# A nanobody against a VOC domain-containing protein

The starting design was a 123-residue nanobody (VHH) that met its target, a VOC domain-containing protein, through CDR2, CDR3 and part of its framework.

Target: MTVTKTSVLVLDCAEPAELAEFYSSFLGAEIRVGRDPDFLEIIGHAGFHLAVRRDHGYMPASWPRPESPQEPHLRFMVSREEIDEAERELIALGARPLDTKDNGGPRDTRLYSDPAGHPFTLAVLP

Starting binder: DVQLVESGGGLVQPGGSLRLSCAASGFTISDYAMGWFRQAPGKEREFIGAINKGGGRTFYAVSVKGRFTISRDNSKNTLYLQMNSLRPEDTAVYYCAASKRIGNLLRNDADYWGQGTLVTVSS

Computed backbone of the complex, before any changes:
Amino acid sequence: MTVTKTSVLVLDCAEPAELAEFYSSFLGAEIRVGRDPDFLEIIGHAGFHLAVRRDHGYMPASWPRPESPQEPHLRFMVSREEIDEAERELIALGARPLDTKDNGGPRDTRLYSDPAGHPFTLAVLP
Amino acid sequence: DVQLVESGGGLVQPGGSLRLSCAASGFTISDYAMGWFRQAPGKEREFIGAINKGGGRTFYAVSVKGRFTISRDNSKNTLYLQMNSLRPEDTAVYYCAASKRIGNLLRNDADYWGQGTLVTVSS
Repeated sequence: MTVTKTSVLVLDCAEPAELAEFYSSFLGAEIRVGRDPDFLEIIGHAGFHLAVRRDHGYMPASWPRPESPQEPHLRFMVSREEIDEAERELIALGARPLDTKDNGGPRDTRLYSDPAGHPFTLAVLP
Repeated sequence: DVQLVESGGGLVQPGGSLRLSCAASGFTISDYAMGWFRQAPGKEREFIGAINKGGGRTFYAVSVKGRFTISRDNSKNTLYLQMNSLRPEDTAVYYCAASKRIGNLLRNDADYWGQGTLVTVSS
């Protein structure tokens, strides 16, 4: 028997309010402001829970460069019918596409950087 | 030249509602994130909530979440605070504020501050 636990993914960044706006807008999620103005929570559907934290020394991840260690990242799953619209939303909100090569395939997984430089993917639901 | 003027304060019974307005002059609020703050006597100024330039995202302090709603009407250069389910601990002078950066509002910092309007919730 283990103690019941909950979890949250925490992203470091230089300006948490702007990063919270990005994820809240993309996900239609609530932003919660507690006692620490440098730690904001984004609370979405089905128990999705992200936090963004100010780190004055924050440096963007070096992944997905071939020479760099891979990092954990968020993957957002959407239907095939909606993935192009979701991509347009991400770009309008300030995400930057990272996989610029066009190989002619269906692009079922797409790589981006959020406004703070964290890589994440958008992928077609199985 | 630059002014933020709050109005709509007053005396209200617990459980009641009140709507505050903040009219801006000398600048256009569409270029600013806007926020509401309050200060009870002898206490530090408390962040209530903020709304981004476009109005699409709002930030609320836990103490008022679900009870207070921030909105803006850029065509009228006015910020609003709808306060519902008011409690005696909501008694304070309420201030509106403007900042180029919404994160500054969350840290109790702003480019412009209003003069305040008193809200009294009496039991």

All structures and binding effects described here were computed, not measured. Numbering runs sequentially along each chain rather than by an antibody scheme.

In the binder's CDR2, N52 and R57 faced the target helix bearing E21, S24 and S25, while F59 lay between that helix and a neighboring strand. Framework residues Y60 and V62 formed backbone hydrogen bonds with target V33 on that strand, binder F47 rested against it, and binder K65 paired with target E30. From CDR3, R101 and R107 reached acidic target side chains, and L106 made nonpolar contacts.

Each variant was built from the best design so far, called the parent, and compared with it.

## 1. R57L

Binder R57 lay against target E21, S24 and S25, hydrogen-bonding to S24 and to the backbones of S24 and A29. In the presence of R57L, predicted binding appeared diminished, and the parent was retained.

Leucine still touched target E21 and S24 but made no hydrogen bonds, and binder K65 stopped packing against target E30. Leucine's shape may have fitted too poorly to repay those losses.

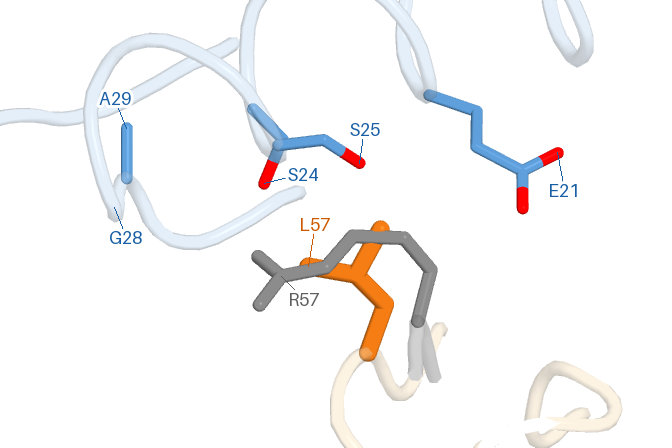
R57L near target E21, S24, S25 and A29, with the old side chain gray, the new one orange and target residues blue. These views use one predicted model apiece and draw its polar contacts as dashes; the discussion ignores those that don't recur across predictions.

## 2. I102R

Binder I102, in CDR3, only grazed target A17 and E21. With I102R engineered into the binder, the target was predicted to find it a far looser partner.

The variant could not be placed reliably and was dropped. A long, charged side chain may have been hard to accommodate here, despite the nearby glutamates.

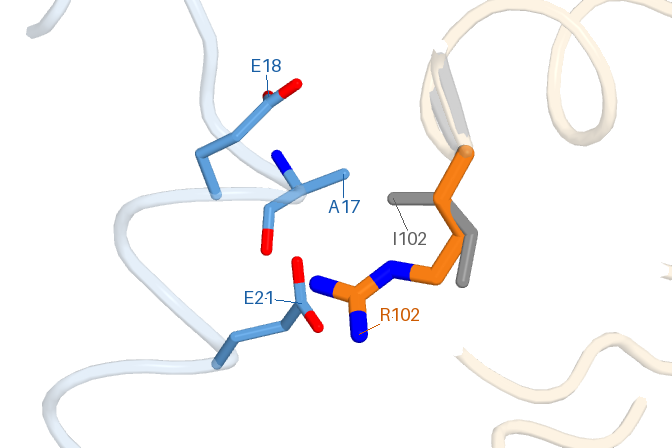
I102R overlaid on the parent's pose, beside target A17, E18 and E21.

## 3. N52H

Binder N52 made a hydrogen bond to target E21. When the binder took on N52H, the computed result was a large loss of binding, so asparagine stayed.

No trustworthy arrangement emerged. Histidine can also donate a hydrogen bond, but its bulkier ring probably could not reproduce the geometry of the small amide.

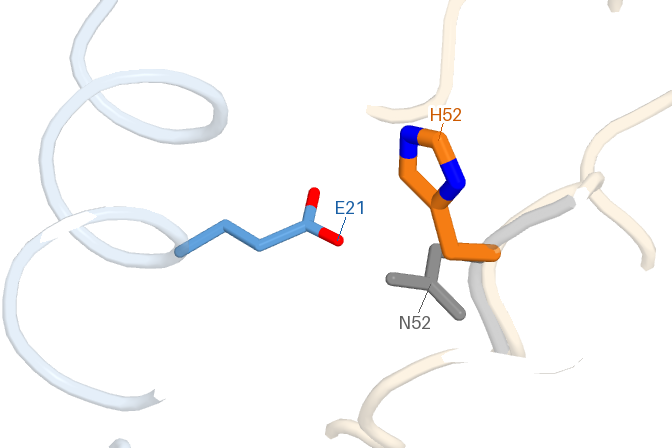
N52H beside target E21.

## 4. R101Y

Binder R101 leaned on target E15 and formed salt bridges with E15 and E18. Following R101Y, the modelled complex showed severely impaired binding, and the change was discarded.

Tyrosine's contacts could not be established. Being neutral, it could not replace the salt bridges, which suggested that positive charge mattered opposite this acidic patch.

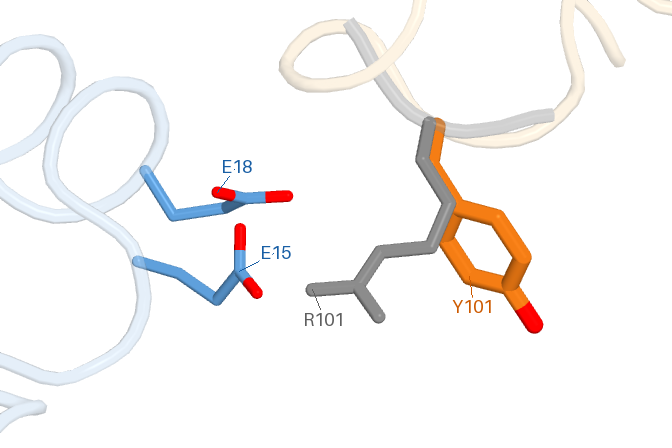
R101Y superimposed on the parent's pose, with target E15 and E18.

## 5. R107L

Binder R107 formed salt bridges with target E15 and D38 and touched P37, but also sat near the positive target R54. What happened to predicted binding with R107L was that it went down sharply.

The variant had no dependable placement and was set aside. Any relief from repulsion was presumably outweighed by the missing salt bridges.

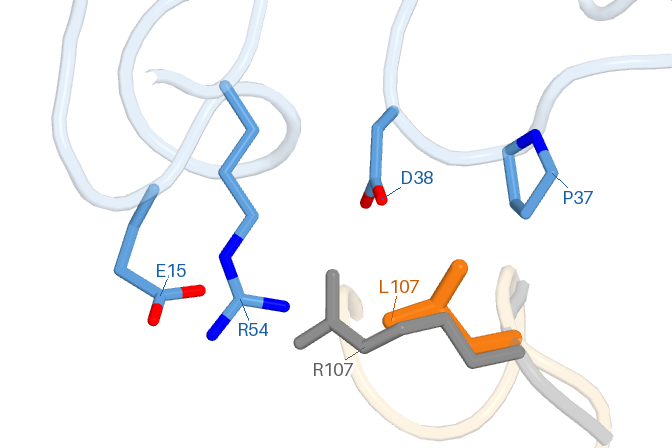
R107L laid onto the parent's pose, among target E15, P37, D38 and R54.

## 6. I102W

This change put tryptophan where binder I102 brushed target A17 and E21. In the presence of I102W, computed binding appeared greatly diminished, and isoleucine remained.

The bound geometry was uncertain. Arginine and tryptophan differ chemically but are both larger than isoleucine, so limited room was a plausible common cause. Light contact need not mean empty space.

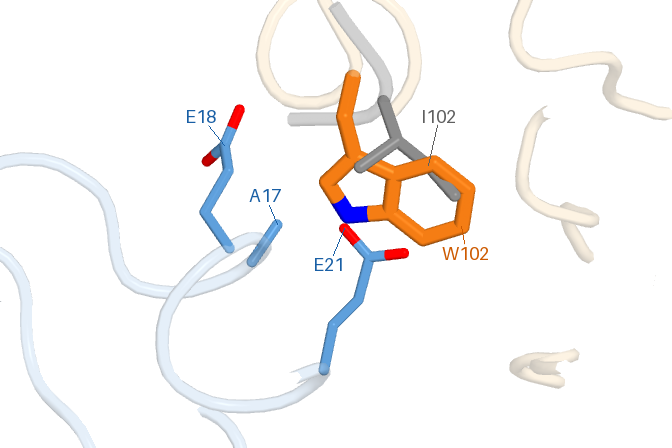
I102W overlaid on the parent's pose, near target A17, E18 and E21.

## 7. F59P

Binder F59 nestled among target A17, E21, I31 and V33. Once F59P was engineered in, the target was expected to find the binder a much looser partner.

No convincing complex was obtained, and the parent stood. Proline removed the aromatic surface and, with its constrained backbone, may also have disturbed the pairing of adjacent binder Y60 with the target strand.

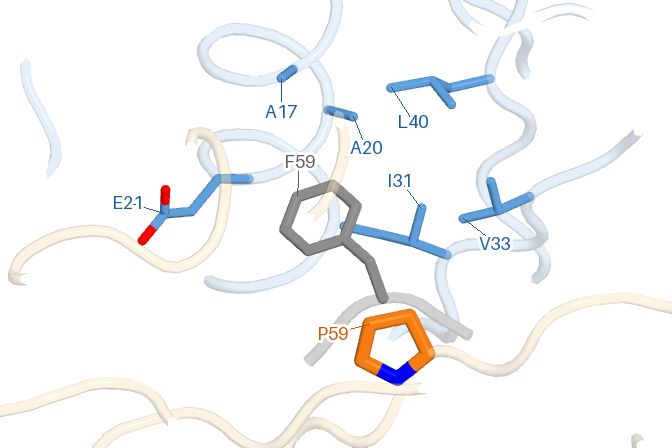
F59P among target A17, E21, I31 and V33.

## 8. N108G

Binder N108, in CDR3, had no persistent contact with the target. When the binder took on N108G, the result was an improvement in predicted binding, and this variant became the parent.

Glycine made no persistent contact either. Binder L106 lost touch with target V33, and binder K65 came near the like-charged target R32. These contacts did not explain the gain; perhaps glycine let the loop adopt a more comfortable conformation.

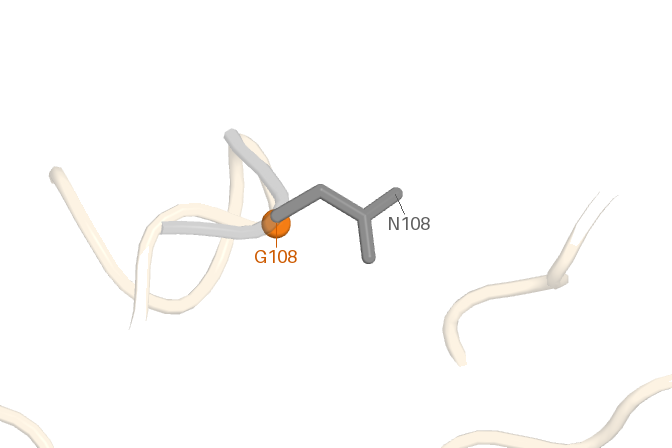
N108G, with no target residue close enough to be drawn.

## 9. L106F

In the new parent, binder L106 rested against target L40. Following L106F, the complex showed heavily impaired binding in the prediction, so leucine was kept.

The variant's position on the target was unresolved. Both side chains are hydrophobic, which pointed to the size or flat shape of the ring as the likely problem.

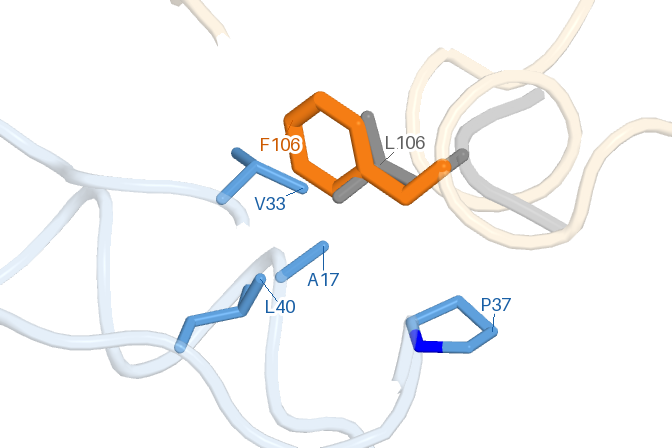
L106F near target A17, V33, P37 and L40.

## 10. R107D

This change reversed the charge of binder R107, which bridged to target E15 and D38, touched P37 and lay near R54. With R107D, computed binding went down steeply, and the parent was unchanged.

No reliable contacts could be read. Aspartate might have suited target R54, but it would also have faced acidic side chains. Together with R107L, this suggested that arginine's attractions outweighed its repulsion.

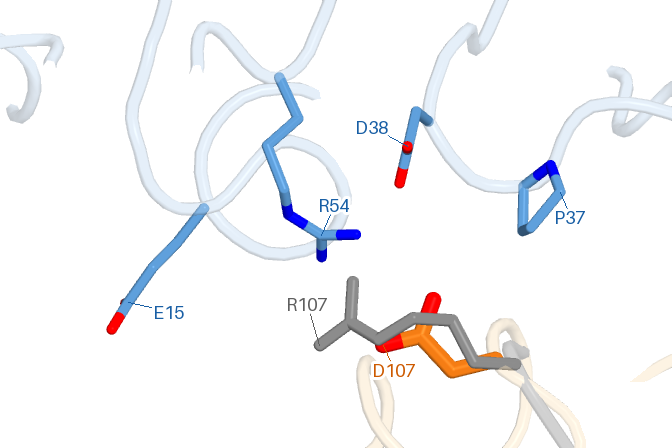
R107D with target E15, P37, D38 and R54.

## 11. R57V

Binder R57 still lay along target E21, S24 and S25, with hydrogen bonds to S24 and the A29 backbone. In the presence of R57V, predicted binding appeared enhanced, and the change joined N108G in the parent.

Valine touched only target E21, so arginine's hydrogen bonds seemed dispensable. Contacts alone did not explain why valine helped where leucine had hurt. Its compact, β-branched shape may have suited the site or the local backbone, although the two changes were also made in different parents.

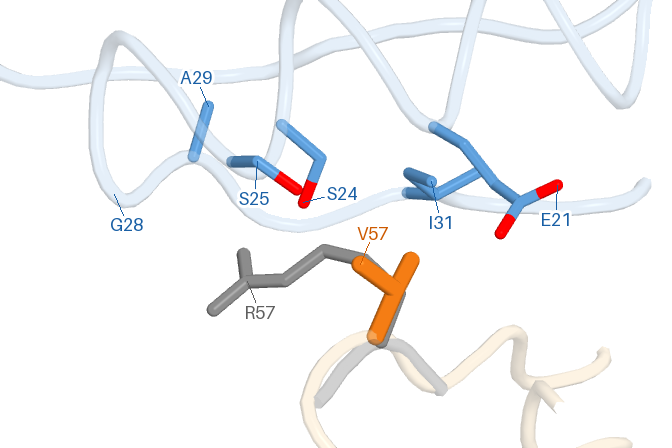
R57V beside target E21, S24, S25 and A29.

## 12. F59N

Here a small amide replaced the ring of binder F59, which contacted target A17, E21, I31 and V33. With F59N built in, the target was predicted to find the binder a far looser partner.

The variant lacked a credible binding mode and was dropped. Asparagine was probably too short and polar to cover this largely nonpolar patch.

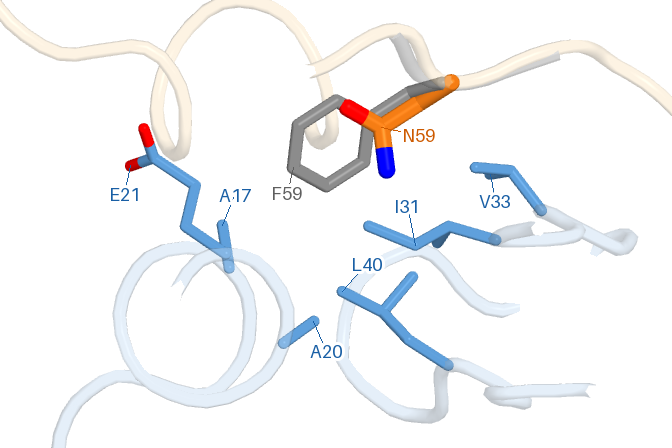
F59N superimposed on the parent's pose, among target A17, E21, I31 and V33.

## 13. F59Y

Tyrosine added a hydroxyl to binder F59, in its seat among target A17, E21, I31 and V33. When the binder took on F59Y, the modelled result was a loss of binding, and phenylalanine stayed.

Y59 hydrogen-bonded to target E21 and kept contact with E21, I31 and V33, but not A17. Binder R101 also lost its salt bridge to target E18. Accommodating the hydroxyl may have shifted the interface at a cost greater than the new bond's worth.

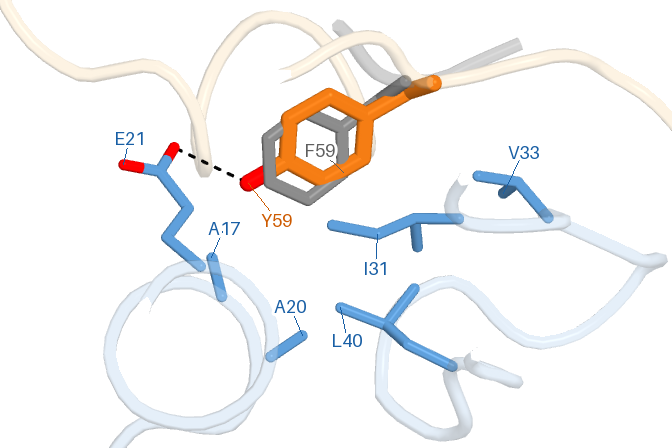
F59Y with target A17, E21, I31 and V33.

## 14. F59Q

Glutamine brought a longer amide than asparagine to the site where binder F59 met target A17, E21, I31 and V33. Following F59Q, the computed complex showed greatly impaired binding, and the change was not kept.

Its placement was too uncertain to interpret. Extra reach apparently could not substitute for a ring: of the replacements tried here, aromatic tyrosine did the least harm.

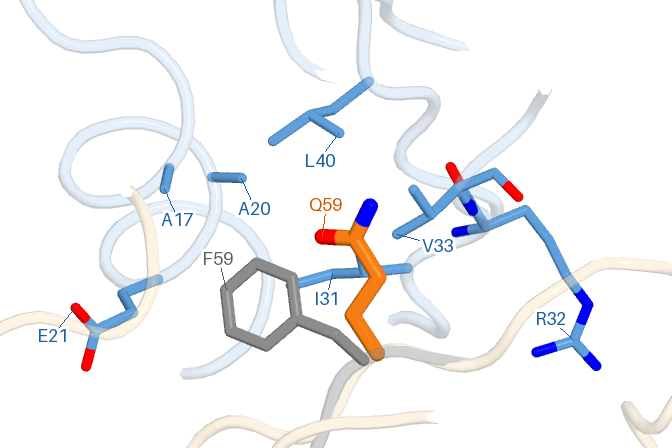
F59Q laid onto the parent's pose, near target A17, E21, I31 and V33.

## 15. A33Y

Binder A33, in CDR1, made no lasting contact with the target. What happened to predicted binding with A33Y was that it went up, and the change was carried forward.

Y33 pressed against target E21 and hydrogen-bonded to it. Binder V57 gained contact with target S25, and binder I102 with target E18, while binder F59 exchanged target A17 for L40. Tyrosine probably spanned a gap that alanine could not, though the surrounding adjustments may also have contributed.

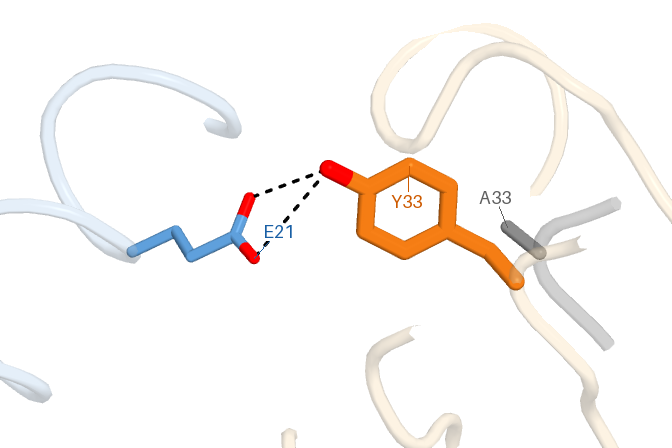
A33Y beside target E21.

## The final design

The best design combined A33Y+R57V+N108G. It was predicted to bind far better than the starting design, with a confidently modelled interface.

Final binder: DVQLVESGGGLVQPGGSLRLSCAASGFTISDYYMGWFRQAPGKEREFIGAINKGGGVTFYAVSVKGRFTISRDNSKNTLYLQMNSLRPEDTAVYYCAASKRIGNLLRGDADYWGQGTLVTVSS

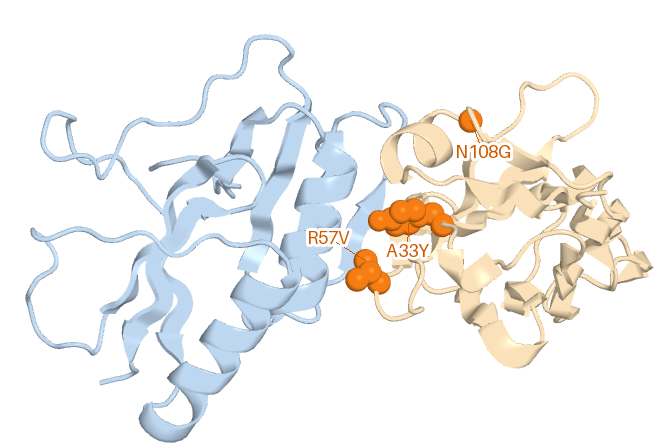
The whole final complex, with the target pale blue, the binder pale orange and the side chains changed by A33Y+R57V+N108G as orange spheres.

## What this target wants from a binder

The predictions favored a binder that surrounded target E21, with hydrogen bonds from a tyrosine at binder position 33 and an asparagine at 52, and a compact valine alongside at 57. They preferred phenylalanine at 59, covering target I31, V33 and L40. Binder F47, Y60 and V62 held the target strand, although these positions were never varied.

In CDR3, the predictions favored arginines at 101 and 107, which paired in the final design with target E18 and D38, respectively. Medium-sized aliphatic side chains suited 102 and 106, and glycine was preferred to asparagine at 108, away from direct contact.

The changes to avoid, by the same predictions, were removing either of those arginines, adding bulk at binder positions 52, 102 or 106, placing leucine at 57, and trading F59 for proline, an amide or even tyrosine.